Engineer: The target is holo-[acyl-carrier-protein] synthase from Candidatus Marinimicrobia.

Target sequence: MSITGIGTDLVKIDRIQRLIHRYGERFTGKIFTLNEIAYCSKRAAPEVHFAGRFAAKEAIAKAAYQTGWMQVIPWRDIEVSSDDYGRPSVQLLTKIPGVCHVSISHDGEYALAFAIWETDHA

Starting minibinder: MLTLLERFKELIAKDDEDSNDEALFLLALYSYGPASAEDQEEIGVVPSDDDEKLYKIVYKIYMKKFG

Co-folded model of the target and the binder:
């Protein structure tokens, strides 16, 4: 396998906070999985974690399209989990060939995600 | 009253914070099939038999502009 796709996304945390404030579960329920909502809602700053996961989903989709994927990837088809040490992992309901890795950071006003996709040579 | 595609284009053409937030919300509402009648009325979209096809077009525009 080799890296055949990369993607990054930068998200204003305030934007996600405004969307959640304005639309509530009508927004979060369409974008995030139940597991993601449960995890993020328990954090001291939920908007930071929601923004990170949104950035991750966007980065993952961009990386997937770079590998040659051409179909719609609904946001809830990408689930981002964290282990006990906060390390993110990705699960996909859309069966896209390859293996995806993601990293998430935040600082100040922004959340950033970076994704790579490894495939058997596109 | 506008189709899904016309409403989305109207929102991104205005290109301010509130309109771009509403554009993402519109995409979220349609991500797993047509939005409810209540949601459609709120966002100013008339239902169409072509909504699934229109969503794919809207999604592609979104990914090009914001992805």
């Amino acid at each position: 396998m080799s890296i055949t796709g990369i993607g990054t996304d930068l998200v204003k945390i305030d934007r996600i906070q405004r969307l959640i404030h304005r639309y509530g579960e009508r927004f979060t329920g369409k974008i995030f999985t139940l597991n993601e909502i449960a995890y993020c809602s328990k954090r001291a700053a939920p908007e930071v974690h929601f923004a990170g996961r949104f950035a991750a989903k966007e980065a993952i989709a961009k990386a997937a399209y770079q590998t040659g994927w051409m179909q719609v990837i609904p946001w809830r088809d990408i689930e981002v989990s964290s282990d006990d040490y906060g390390r993110p992992s990705v699960q996909l309901l859309t069966k896209i060939p390859g293996v995806c890795h993601v990293s998430i950071s935040h600082d100040g006003e922004y959340a950033l995600a970076f994704a790579i996709w490894e495939t058997d040579h596109a | 009253m506008l189709t899904l595609l016309e409403r989305f284009k109207e929102l991104i053409a205005k290109d301010d914070e509130d309109s771009n937030d509403e554009a993402l919300f519109l995409l979220a509402l349609y991500s797993y099939g047509p939005a409810s009648a209540e949601d459609q009325e709120e966002i100013g979209v008339v239902p169409s038999d072509d909504d699934e096809k229109l969503y794919k077009i809207v999604y592609k525009i979104y990914m090009k502009k914001f992805g």

Analyst: Every structure and outcome here is computed, with effects inferred by comparing predicted interfaces rather than measured.

Engineer: The first variant changes binder Ala28 to Phe and Tyr55 to Ile. Ala28, in helix 2, rests against target Ile31, while Tyr55, in helix 4, grazes target Val72 and Trp75. How is it predicted to fare against the starting design?

Analyst: Far worse, with no reliable placement on the target. A bulky ring may not fit where alanine sat, but either substitution could be responsible. The starting design remains the current lead.

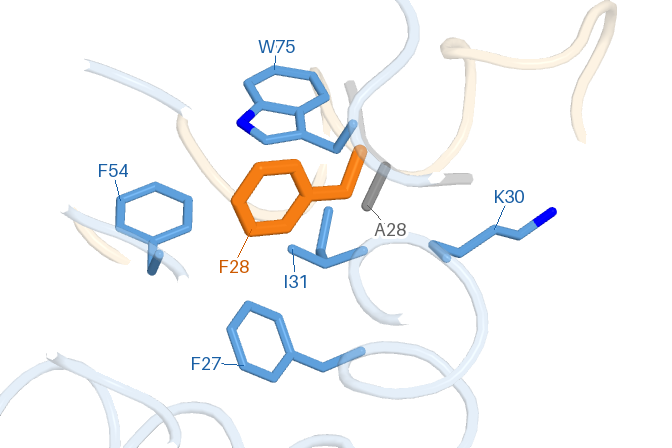
Ala28 to Phe near target Phe27, Ile31 and Trp75, with the old side chain gray, the new one orange and target residues blue. The close-ups each come from a single predicted structure, whose polar contacts are dashed; the text goes by what most predictions agree on, which may be fewer bonds.

Engineer: Binder Phe25, in helix 2, packs against target Tyr23, Arg26 and Phe27. Tell me whether Phe25 to Leu leaves predicted binding better or worse.

Analyst: Neither; it looks about equal, so Phe25 stays. Leucine meets the same residues, though binder Asn20 loses a backbone hydrogen bond with target Arg15. Hydrophobic bulk seems sufficient here, even without a ring.

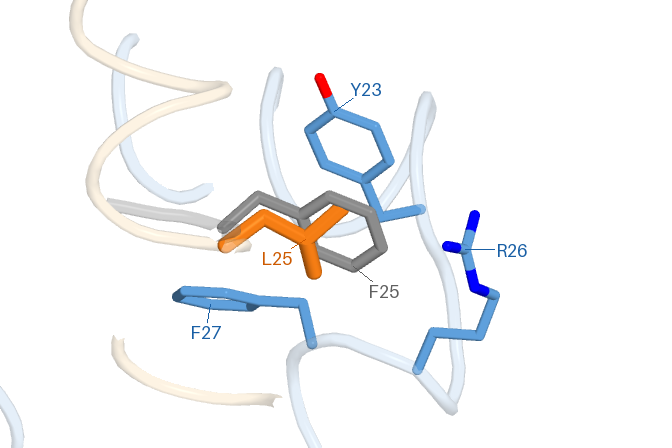
Phe25 to Leu beside target Tyr23, Arg26 and Phe27.

Engineer: Binder Ser31, in helix 2, only brushes target Lys30 and Pro74. Say we engineered Ser31 to Val. Gain, loss or no real change in modelled binding?

Analyst: No real change, and Ser31 is kept. Valine nestles against target Pro74 and Trp75, and binder Tyr62 reaches target Glu58. However, binder Tyr32 and Tyr59 lose hydrogen bonds to the target backbone, which may cancel the benefit.

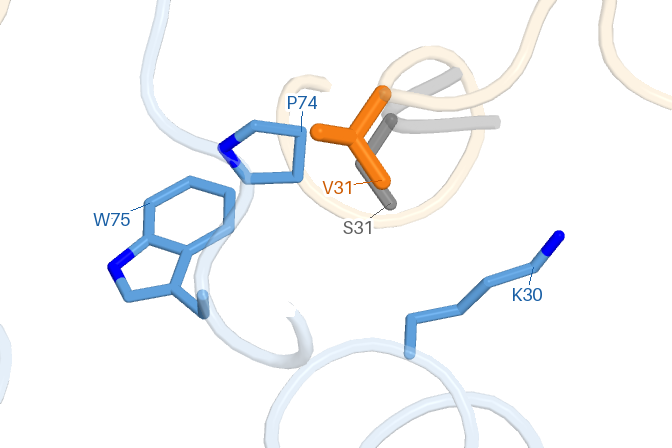
Ser31 to Val with target Lys30, Pro74 and Trp75.

Engineer: Next come Phe25 to Lys, Tyr32 to Phe, Tyr55 to Glu and Tyr59 to Phe. Binder Tyr32, in a loop, lies against target Pro74 and Arg76 and hydrogen-bonds to Asp77. Binder Tyr59, in helix 4, contacts target Tyr65 and Val72 and hydrogen-bonds to Tyr65 and the Ile73 backbone. Is this variant worth pursuing?

Analyst: No, it is predicted to bind far worse and has no dependable pose. Putting charges at ring positions and removing hydrogen-bonding hydroxyls could both hurt, but their effects cannot be separated.

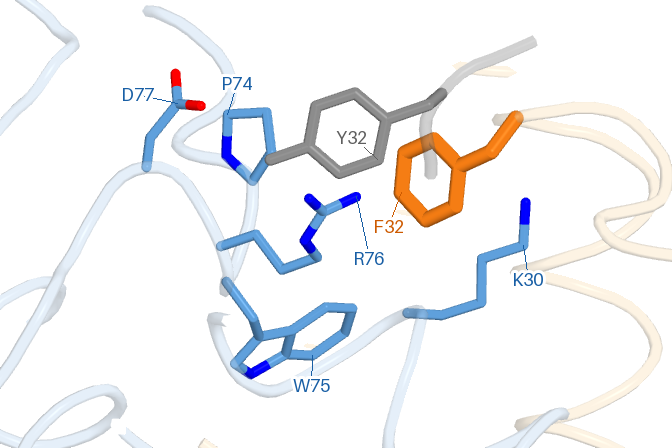
Tyr32 to Phe, overlaid on the current lead's pose, near target Pro74, Arg76 and Asp77.

Engineer: Binder Glu22, in helix 2, skims target Arg22 and Tyr23, and binder Tyr62, in helix 4, leans on target Trp75. Do Glu22 to Asn and Tyr62 to Val leave predicted affinity intact?

Analyst: No, it drops sharply, and no convincing complex forms. Valine may be too short to reach Trp75, although this pair cannot establish that.

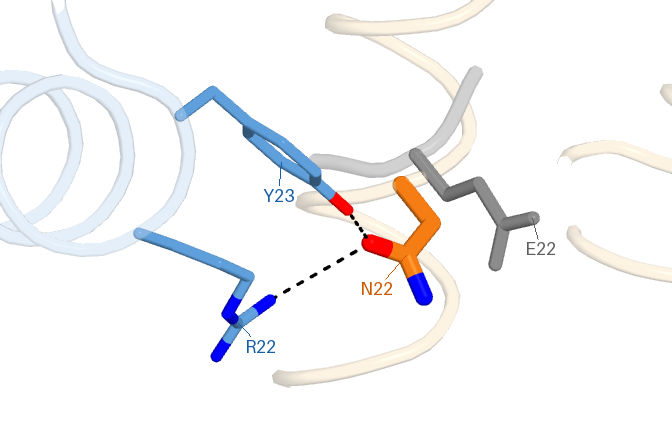
Glu22 to Asn beside target Arg22 and Tyr23.

Engineer: How does Tyr62 to Asn alone, at that same Trp75 contact, compare with the current lead in the predictions?

Analyst: It fares far worse, again without a trustworthy pose. This time position 62 is isolated. A small polar amide probably cannot replace the broad ring surface against the tryptophan.

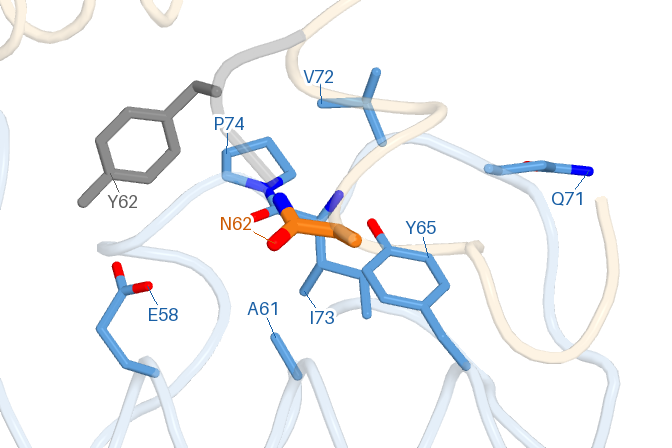
Tyr62 to Asn, overlaid on the current lead's pose, near target Glu58, Ala61, Tyr65 and Ile73.

Engineer: Binder Glu17, in helix 2, lies along target Arg18 and forms a salt bridge with it. Is predicted binding better or worse with Glu17 to Asp plus Ala28 to Lys, at the target Ile31 contact?

Analyst: Much worse; the binder finds no clear position. Aspartate shortens the reach to Arg18, and lysine brings a long, charged chain into a hydrophobic spot. Either might explain it.

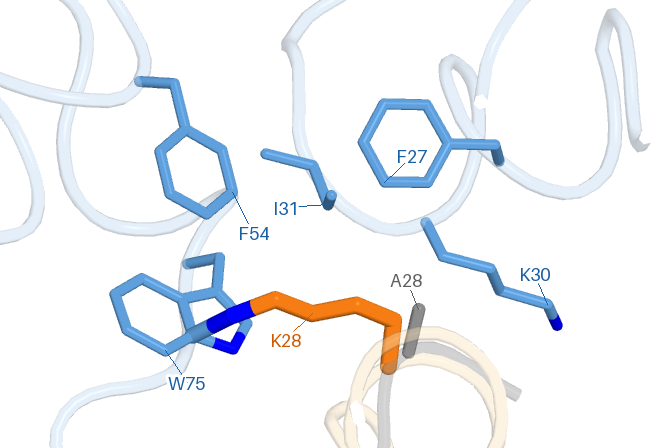
Ala28 to Lys among target Phe27, Lys30, Ile31 and Trp75.

Engineer: Suppose we combine Glu17 to Ile with Tyr32 to Leu, changing the partners of target Arg18 and Asp77. Gain, loss or no real change?

Analyst: A large predicted loss, with the docking left uncertain. Neither new side chain can form a salt bridge or hydrogen bond, a plausible cause that cannot be pinned on one site.

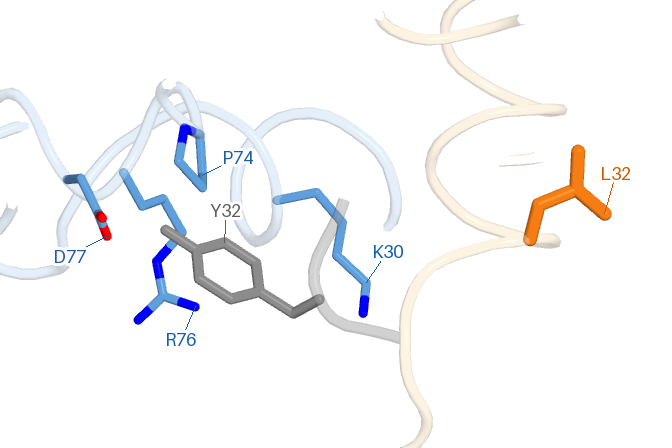
Tyr32 to Leu, overlaid on the current lead's pose, near target Pro74, Arg76 and Asp77.

Engineer: Is Tyr59 to Met, at the binder's contact with target Tyr65, Val72 and Ile73, worth pursuing?

Analyst: Not for binding, which is predicted to be about unchanged, so Tyr59 stays. Methionine gives up the hydrogen bonds but settles against target Val72 and Trp75, while binder Tyr62 hydrogen-bonds to target Glu58. Those contacts may compensate.

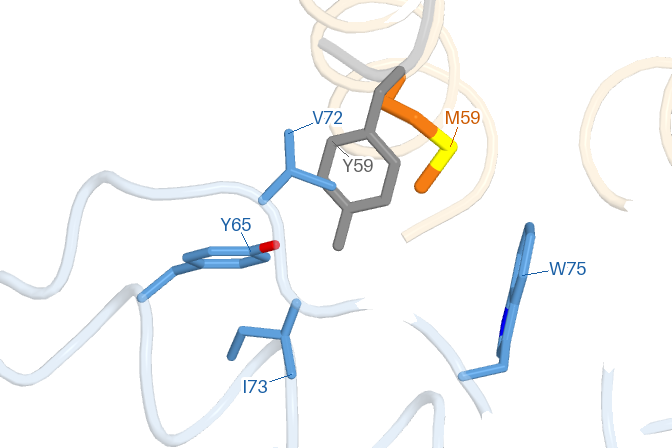
Tyr59 to Met with target Tyr65, Val72, Ile73 and Trp75.

Engineer: Does Glu22 to Lys, at the binder's glancing contact with target Arg22 and Tyr23, leave affinity intact?

Analyst: Predicted affinity actually increases, making this the current lead. Lysine sits near the like charge of Arg22, which would normally be unfavorable. However, binder Asp18 now forms a salt bridge with that arginine, and binder Tyr62 packs against target Glu58. The lysine may steer Arg22 toward Asp18, so the benefit looks indirect.

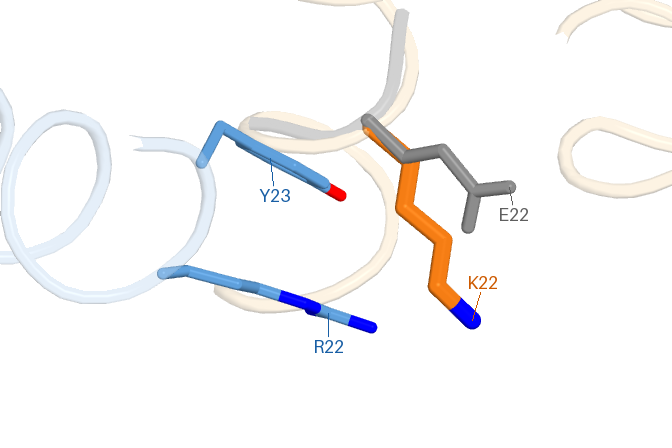
Glu22 to Lys beside target Arg22 and Tyr23.

Engineer: Now take Phe8 to Tyr in helix 1, Glu38 to Ser in helix 3, and Tyr32 to Glu and Asp49 to Glu in loops. Of these binder residues, only Tyr32 steadily touches the target, at Pro74, Arg76 and Asp77. How is the variant expected to fare?

Analyst: Better, and it becomes the current lead with all its substitutions. Glu32 forms a salt bridge with target Arg76, and binder Ser31 now meets target Trp75, though binder Tyr59 loses its hydrogen bond to target Ile73. The other new residues make no lasting contact. The charge pair is a plausible cause, but it is not isolated.

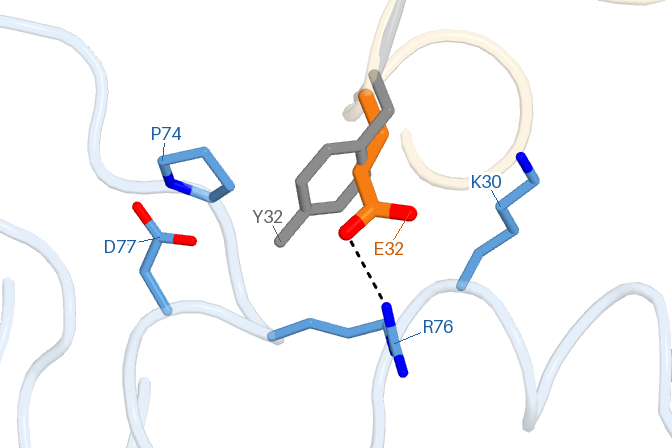
Tyr32 to Glu near target Pro74, Arg76 and Asp77.

Engineer: Binder Ile57, in helix 4, has no steady contact with the target. Does Ile57 to Glu leave modelled binding better or worse?

Analyst: Neither, so Ile57 stays. Glutamate also remains clear of the target, which probably explains the tolerance.

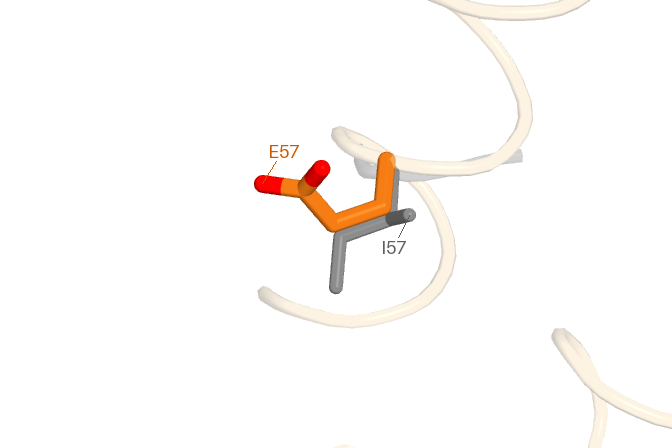
Ile57 to Glu, with no target residue close enough to draw.

Engineer: Binder Leu24 sits among target Arg15, Leu19, Phe27, Phe54 and Trp75, and binder Leu27 also touches Trp75. Say we engineered Leu24 to Trp, Phe25 to Val, Leu27 to Asp and Ala28 to Lys, all in helix 2. Gain, loss or no real change?

Analyst: A heavy predicted loss, with no credible bound arrangement. These substitutions reshape the helix's hydrophobic face and add charges to it. Crowding and buried charge are both possible, and no single substitution can be blamed.

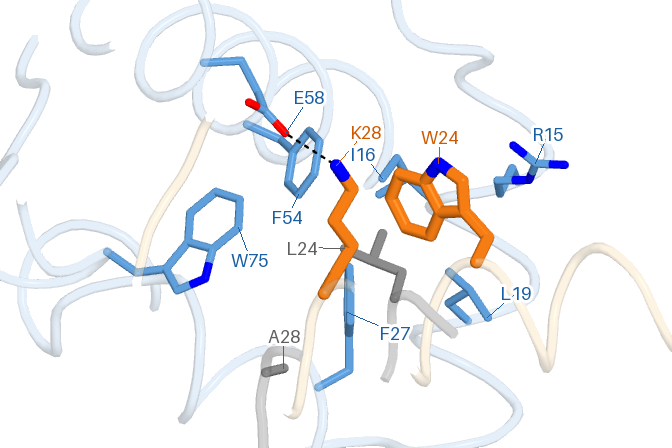
Leu24 to Trp and Ala28 to Lys near target Leu19, Phe27, Phe54 and Trp75.

Engineer: Binder Ile43, in helix 3, makes no lasting target contact, and binder Phe66, in helix 4, has a backbone hydrogen bond with target Lys62. Are Ile43 to Met and Phe66 to Leu worth pursuing?

Analyst: Yes, the pair is predicted to bind better, and both join the current lead. Leu66 keeps that bond and packs against target Glu58 and Lys62, while Met43 stays off the interface. Binder Tyr59 regains its hydrogen bond to target Ile73 and loses the one to Tyr65. Leucine may fit those side chains more closely, though Met43 could contribute indirectly.

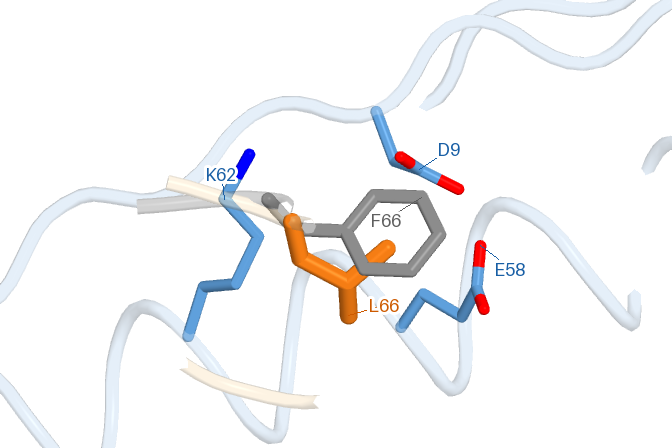
Phe66 to Leu near target Asp9, Glu58 and Lys62.

Engineer: Binder Tyr62 now hydrogen-bonds to target Glu58 as well as touching Trp75. Does Tyr62 to Arg leave predicted affinity intact?

Analyst: No, it falls steeply. Arginine forms a salt bridge with Glu58, hydrogen-bonds to the target's Ile73 backbone and still touches Trp75, so its own contacts do not explain the fall. Binder Leu27, Tyr59 and Leu66 lose packing against target Trp75, Tyr65 and Glu58, respectively, despite some new packing nearby. Tyrosine's large neutral ring may support the surrounding fit.

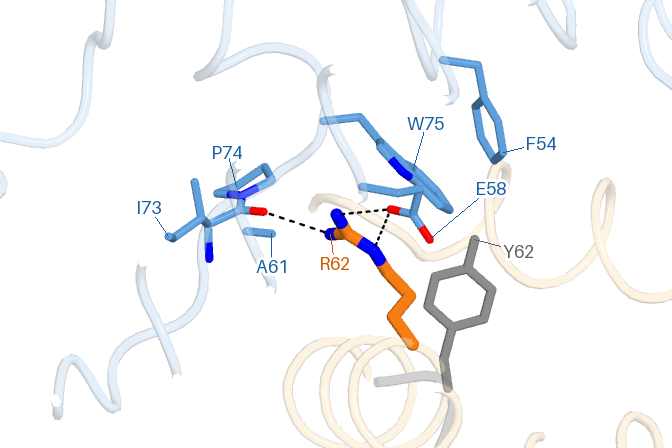
Tyr62 to Arg among target Glu58, Ile73 and Trp75.

Engineer: Consider Lys22 to Tyr, Glu32 to Tyr, Glu42 to Asp and Tyr62 to His. Binder Lys22 neighbors target Arg22, Glu32 pairs with target Arg76, and Glu42, in helix 3, pairs with target Arg26. Tyr62 touches target Glu58 and Trp75. How does this compare with the current lead?

Analyst: It is predicted to fare far worse. Asp42 and His62 keep their partners, Tyr22 meets target Tyr23, and Tyr32 returns to target Pro74, Arg76 and the Asp77 backbone. The salt bridges from binder positions 18 and 32 disappear. That may matter, as may histidine's smaller ring, but the causes are entangled.

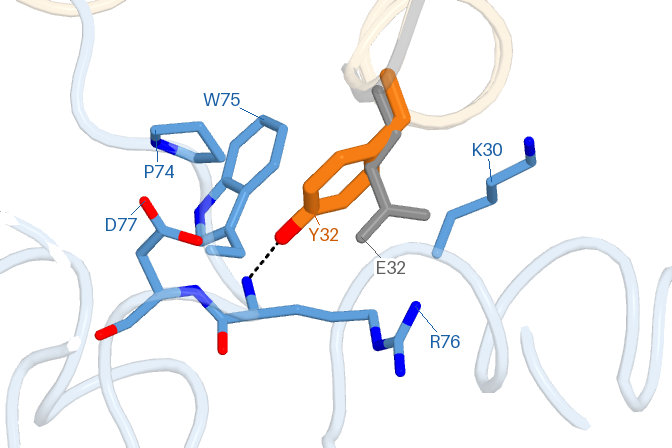
Glu32 to Tyr near target Pro74, Arg76 and Asp77.

Engineer: Binder Asp18, in helix 2, pairs with target Arg22, while binder Val46, in a loop, has no steady contact. Do Asp18 to Glu and Val46 to Glu leave predicted binding better or worse?

Analyst: Neither, and they are not carried forward. Glu18 preserves the salt bridge and Glu46 stays away from the target, so either acid seems able to reach Arg22.

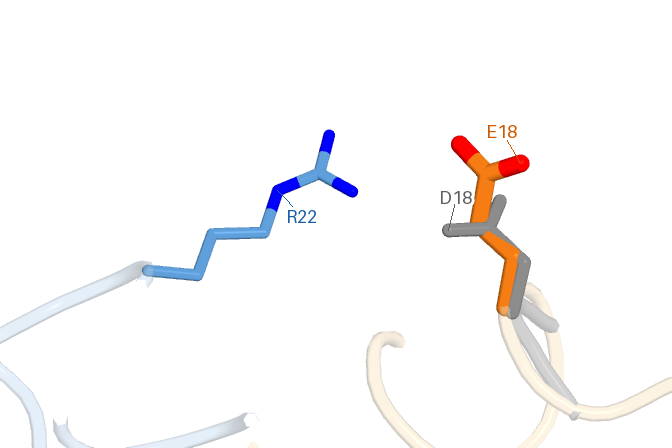
Asp18 to Glu beside target Arg22.

Engineer: Which design is best overall?

Analyst: The one carrying Phe8 to Tyr, Glu22 to Lys, Tyr32 to Glu, Glu38 to Ser, Ile43 to Met, Asp49 to Glu and Phe66 to Leu. It is predicted to bind far better than the start, with a confidently modelled interface.

Final sequence: MLTLLERYKELIAKDDEDSNDKALFLLALYSEGPASASDQEEMGVVPSEDDEKLYKIVYKIYMKKLG

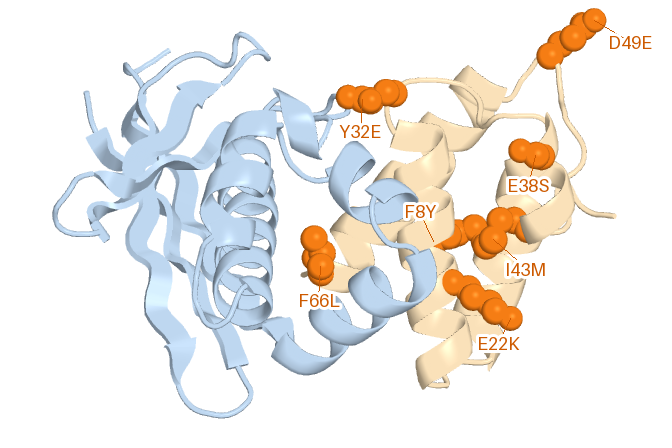
The final complex, with the target pale blue, the binder pale orange and side chains that differ from the start as orange spheres.

Engineer: What does this target want from a binder?

Analyst: The predictions favor a hydrophobic center surrounded by acids. Binder Leu24, Phe25, Leu27 and Ala28 cover the patch around target Phe27, Ile31, Phe54 and Trp75, and leucine also serves at position 25. Binder Glu17, Asp18, Asp21, Glu32, Asp39 and Glu42 pair with target Arg15, Arg18, Arg22, Arg26 and Arg76. Lysine is favored over glutamate at binder position 22, apparently indirectly.

On helix 4, the predictions favor tyrosine at position 62, against target Trp75 and Glu58. Position 59 accepts tyrosine or methionine, and Met63 and Leu66 pack around target Lys62. They argue against replacing Tyr62, even with a residue that adds a salt bridge. They also disfavor extra bulk or charge on helix 2's hydrophobic face, though that evidence comes only from combined substitutions.